Designing an antibody against a PPC domain protein

The surface this antibody covers combines a helix, neighbouring strands and the loops around them, with acidic side chains lying among aromatic and aliphatic ones. It belongs to a PPC domain-containing protein from Actinomycetota.

Target sequence: MYTRKYKVNRQKVHYVKFDKDTYLLESLTEYAINNKIKTAEISFIGAVQNLNVVYFNQETKEYEDHFFDGGFEVLSGLGNITLFENKPLVHIHISVSDKDGKAFGGHLVNGTKIWLIEAIIKQPTFIGKNYINRYFDEELCLNVWND

Starting antibody Fv: VH: EVQLVQSGPELKKPGASVKVSCKASGYDIYQYDINWVRQAPGQGLEWMGWIYTFFFKPTYADDFKGRFVFSLDTSVSTAYLQISSLKAEDTAVYYCERMHLEDNWGQGTLVTVSS VL: DIQVTQSPSSLSASVGDRVTITCITSTDRPSRTNWYQQKPGKVPKLLISGKKFLQPGVPSRFSGSGSGTDFTLTISSLQPEDVATYYCLQQHHKTGTFGQGTKVEIK

Numbering runs sequentially along each chain, and residues not called heavy-chain or light-chain are the target's. Every structure and outcome here is computed, with predicted interface quality standing in for an experiment. Each new design is built on, and compared with, the working design, the best so far.

What happens with heavy-chain Y30H, D33N and Y52S? The first tyrosine lies against the target's T29, I33 and K87 and hydrogen-bonds to the P88 backbone, while the aspartate bonds to N110 and the second tyrosine to D65. The design ranks far worse. No reliable pose emerges, so blame cannot be assigned, though giving up both large rings may be costly.

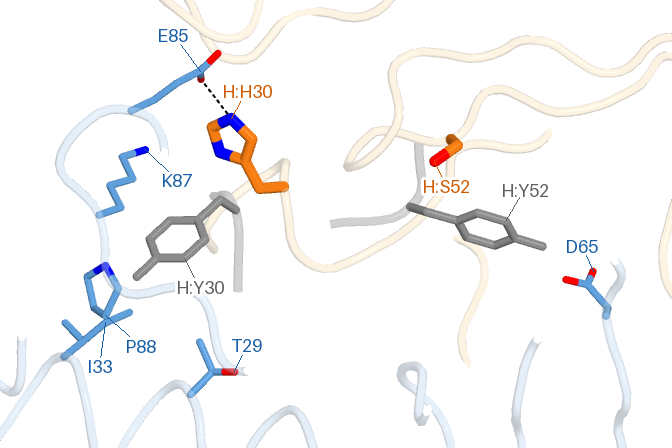
Heavy-chain Y30H and Y52S near T29, I33, D65 and P88, with old side chains gray, new ones orange and target residues blue. Throughout, dashed lines are the polar contacts of just the one model drawn; the text counts only contacts that most of the models share.

How does heavy-chain Y52N fare alongside F56M, which replaces a ring resting on F84 and E85? Predicted affinity falls sharply, and the antibody's placement is uncertain. Both designs that shorten heavy-chain Y52 have done badly, suggesting that its reach matters, but neither tests it alone.

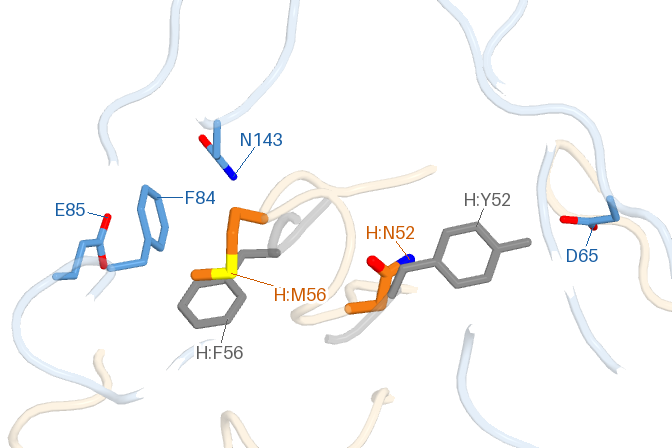
Heavy-chain F56M and Y52N near D65, F84 and E85.

Suppose heavy-chain F56I is paired with light-chain R32Y, whose arginine lies against F67? The modelled interface deteriorates badly, leaving no trustworthy pose. Branched isoleucine may be a poor stand-in for the ring beside F84.

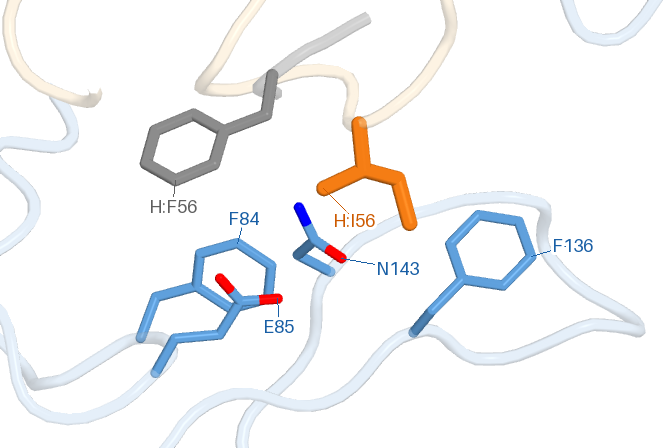
Heavy-chain F56I near F84 and E85.

What about heavy-chain F56R with light-chain S31G and H93L? The serine has no steady contact, while the histidine touches E64 and bonds to the D65 backbone. This ranks better and becomes the working design. The arginine keeps the packing on F84 and E85 and adds a salt bridge to E85, plausibly because it offers both a long hydrocarbon stem and a positive tip. The leucine meets Y63 and D65, the glycine grazes F67, and light-chain R29 and H92 now engage D65. No substitution earns the credit alone.

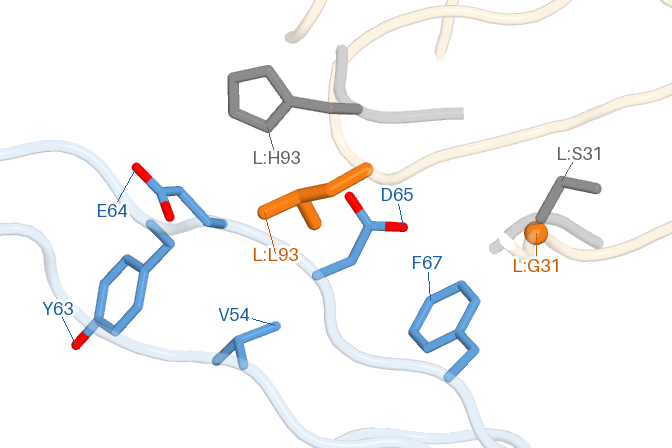
Light-chain H93L and S31G near Y63, E64, D65 and F67, with the old binder laid onto the new pose.

Where do heavy-chain Y30E, R56L and L101I lead? The tyrosine sits on I33 and K87, the arginine pairs with E85, and the leucine touches Y23. Computed binding goes down steeply, and no dependable pose remains. Losing a ring and a positive charge while adding an acid probably suits this acidic surface poorly.

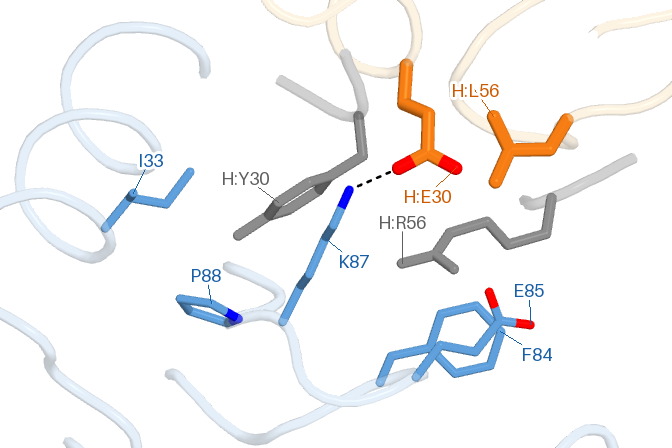
Heavy-chain Y30E and R56L near I33, F84, E85 and K87.

And heavy-chain Q31V with L101N, where the old residues touch I33 and Y23 respectively? Predicted affinity rises, and both are carried forward. The valine nestles against E26, T29 and E30, its backbone bonding to N110, while the asparagine keeps the Y23 contact. Neighbouring residues also gain helix contacts, so a compact side chain may let the loop sit closer, although the two substitutions cannot be separated.

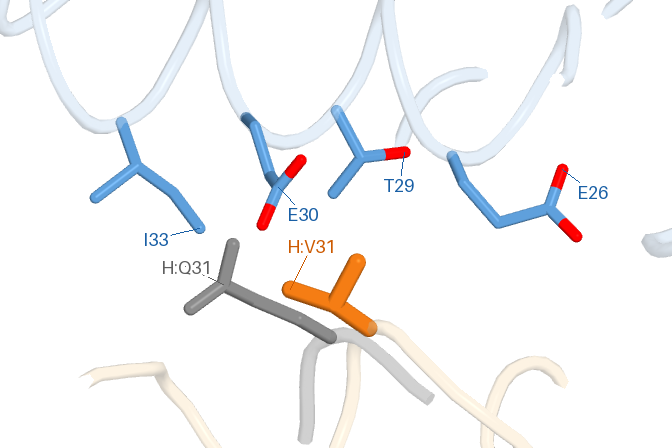
Heavy-chain Q31V near E26, T29, E30 and I33.

What follows from heavy-chain Y30P with light-chain G31H and L93V? The tyrosine spans T29, I33, K87 and P88, the glycine skims F67, and the leucine covers Y63 through D65. The combination is predicted to be very harmful. The pose shifts: proline retains I33 and K87 but loses the P88 bond, and heavy-chain V31 leaves E26 and T29. Backbone bonds from the histidine to F67 and the new valine to D65 apparently cannot offset the disturbance along the helix.

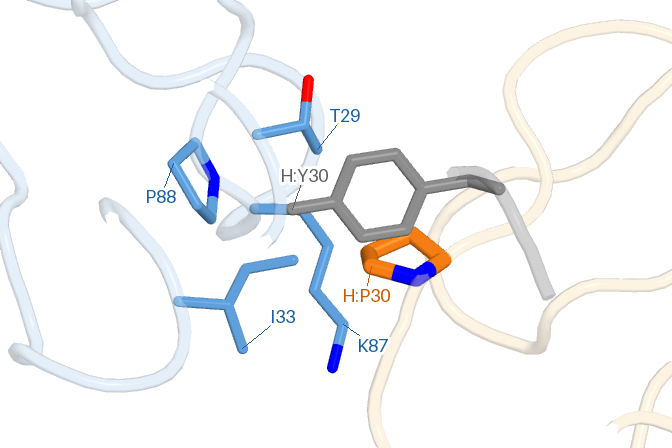
Heavy-chain Y30P near T29, I33, K87 and P88.

How does the interface respond to heavy-chain D33L and F55L with light-chain L93T? The old residues respectively brush N110, lean on Y63 and cover Y63 through D65. The ranking is about the same, so the working design stays. The leucines pack against N110 and Y63, and the threonine bonds to the D65 backbone. Heavy-chain W50 and Y52 gain contacts while heavy-chain F54 loses its own, changes that may cancel.

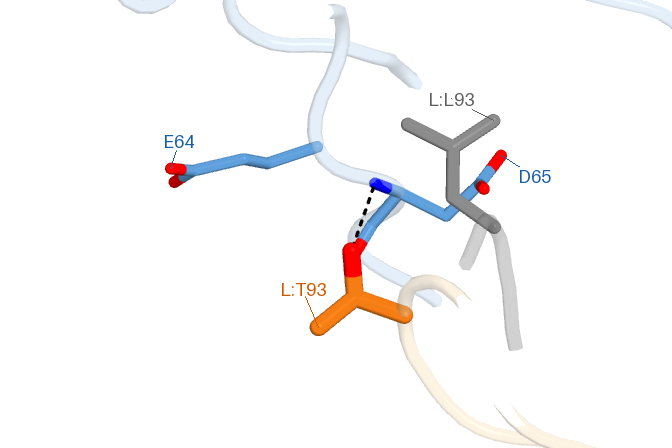
Light-chain L93T near E64 and D65, with the old binder laid onto the new pose.

What if heavy-chain Y32I and F54L come with light-chain S49N? The tyrosine packs on E26 and E30 and bonds to the latter, the phenylalanine contacts L89, H91 and H107, and the serine hardly reaches Y23. This design ranks worse. The asparagine gains a hydrogen bond to Y23, but the isoleucine has no steady partner and the leucine only brushes H107 and V109. Lost packing probably outweighs the new bond.

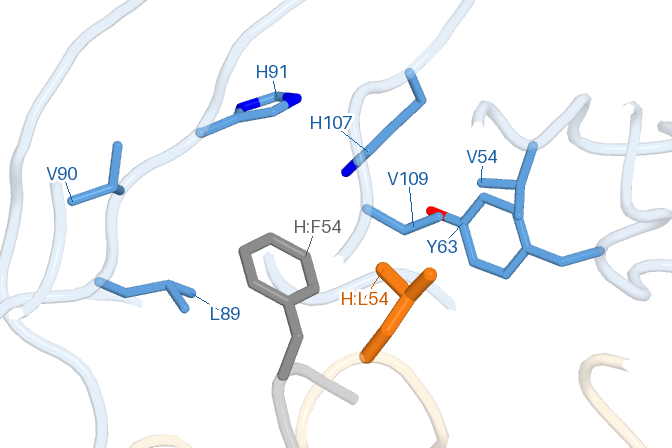
Heavy-chain F54L near L89, H91, H107 and V109.

What comes of heavy-chain V31K and N101Q with light-chain R29Y? The valine sits against the helix, the asparagine touches Y23, and the arginine forms a salt bridge with D65. Predicted affinity falls a long way, with no credible pose. Lysine might crowd the helix despite the nearby glutamates, or the lost salt bridge might be responsible.

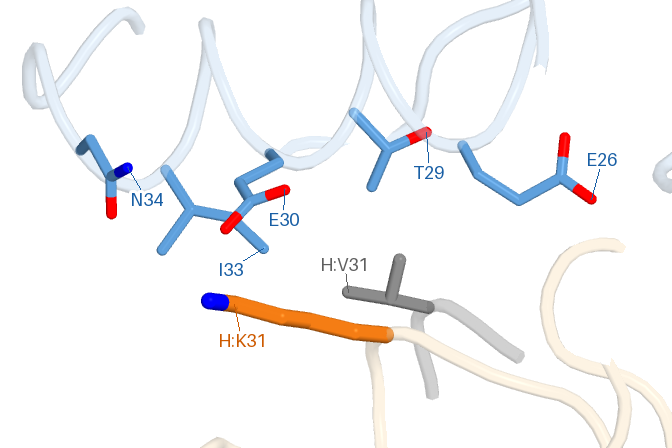
Heavy-chain V31K near E26, T29 and E30.

How do heavy-chain F55I and R56S do with light-chain H92Q? The phenylalanine leans on Y63, the arginine engages F84 and E85, and the histidine bonds to D65. Computed binding goes down. Isoleucine still reaches Y63, but serine only grazes F84, and glutamine makes glancing contact with D65 and F67. The weakened contacts at these latter two positions are the likelier cause.

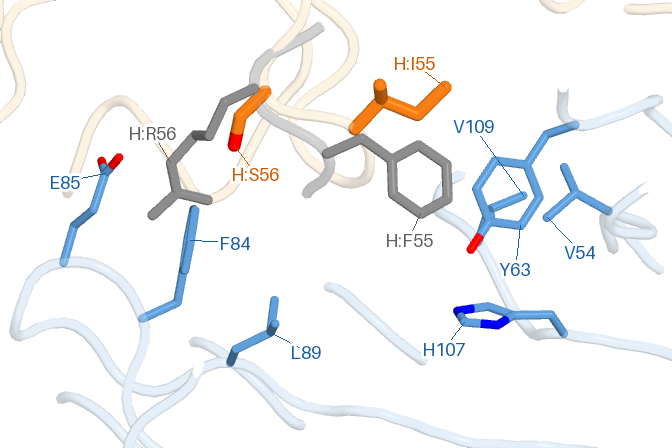
Heavy-chain F55I and R56S near Y63, F84 and E85.

What is the effect of heavy-chain F54M with light-chain R32Y and K52R? The phenylalanine contacts L89, H91 and H107, the arginine touches F67, and the lysine has no steady partner. The modelled interface improves, making this the working design. Flexible methionine reaches L25 and L89, tyrosine packs against F67, and the new arginine bonds to the Q49 backbone and pairs with D69. Each could contribute. Light-chain R32Y also appeared in the poorly ranked design with heavy-chain F56I, so that result does not rule it out.

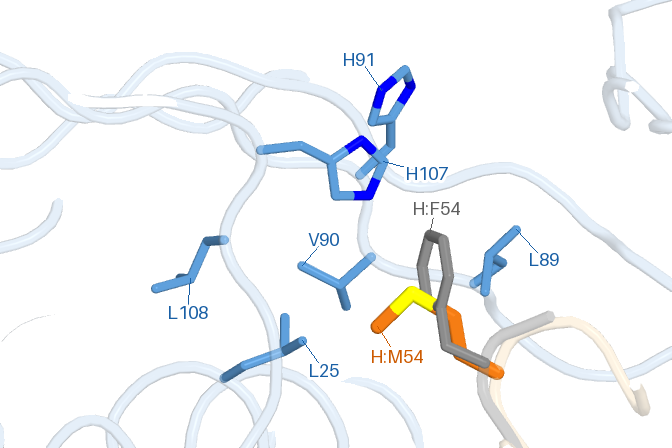
Heavy-chain F54M near L25, L89, H91 and H107.

Now what about heavy-chain Y30F and M54D with light-chain Y32R? These replace the tyrosine bonded to P88, the methionine on L25 and L89, and the ring on F67. Together they are predicted to be harmless but bring no clear gain, and are not kept. Phenylalanine loses the hydrogen bond yet packs on T29, K87, P88 and L89. Aspartate touches L89 and bonds to H107, perhaps compensating for lost packing, while arginine makes only faint contacts.

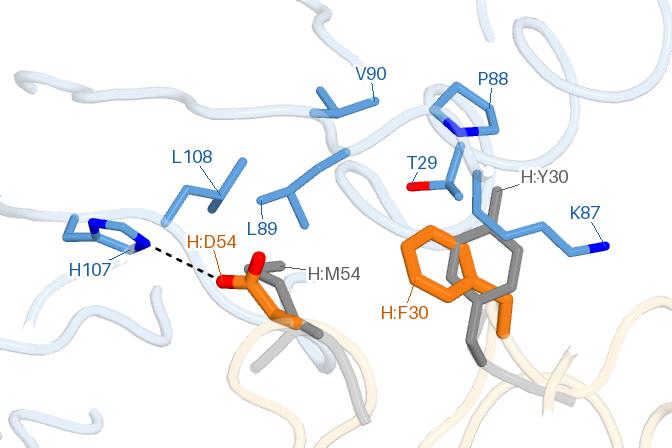
Heavy-chain Y30F and M54D near T29, P88, L89 and H107.

And if heavy-chain Y30F comes instead with heavy-chain F55I and light-chain P30N, which replace residues resting on Y63 and F67? Predicted affinity is little changed, and the working design stands. Phenylalanine packs as in the previous design, suggesting that the ring matters more than the hydroxyl. Isoleucine scarcely meets Y63, and asparagine bonds to the F67 backbone. The salt bridges from heavy-chain R56 to E85 and light-chain K51 to D69 disappear, so neither seems indispensable.

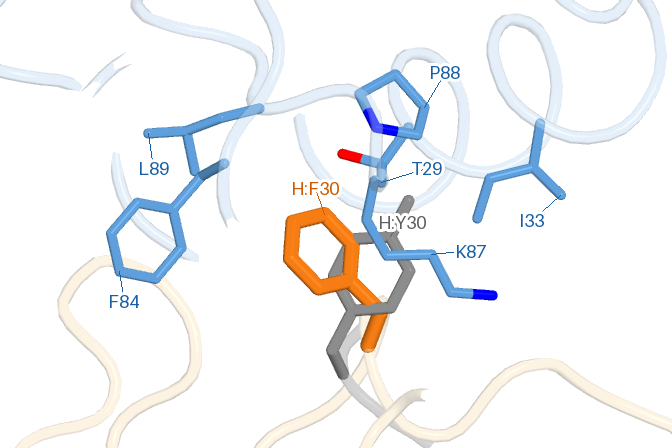
Heavy-chain Y30F near T29, K87, P88 and L89.

The best design overall carries heavy-chain Q31V, F54M, F56R and L101N with light-chain S31G, R32Y, K52R and H93L. It ranks far better than the start, and its interface is predicted with confidence.

Final sequences: VH: EVQLVQSGPELKKPGASVKVSCKASGYDIYVYDINWVRQAPGQGLEWMGWIYTMFRKPTYADDFKGRFVFSLDTSVSTAYLQISSLKAEDTAVYYCERMHNEDNWGQGTLVTVSS VL: DIQVTQSPSSLSASVGDRVTITCITSTDRPGYTNWYQQKPGKVPKLLISGKRFLQPGVPSRFSGSGSGTDFTLTISSLQPEDVATYYCLQQHLKTGTFGQGTKVEIK

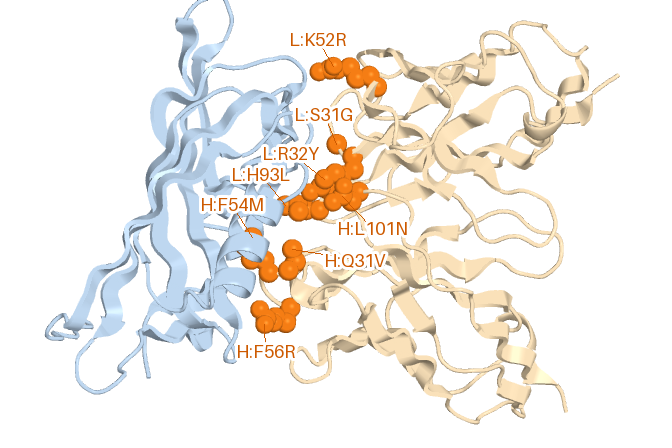
The whole final complex, target pale blue and antibody pale orange, with side chains that differ from the start as orange spheres.

What does this target want? Bearing in mind that every substitution was tried in company, the predictions favor an aromatic ring at heavy-chain 30 between the helix and K87 to P88, a compact valine at heavy-chain 31, and retained tyrosines at heavy-chain 32 and 52. They favor arginine at heavy-chain 56, lying along F84 toward E85. Methionine suits heavy-chain 54 beside L25 and L89, though aspartate seems tolerated, and heavy-chain 55 appears forgiving of other hydrophobic residues.

From the light chain, they favor positive side chains at 29, 51, 52 and 94 facing the target's D65, D69 and E62, with histidine at 92 bonding to D65, leucine at 93 and tyrosine at 32 against F67. They argue against histidine, glutamate or proline at heavy-chain 30, lysine at heavy-chain 31, shorter residues at heavy-chain 52, and aliphatic or small residues at heavy-chain 56.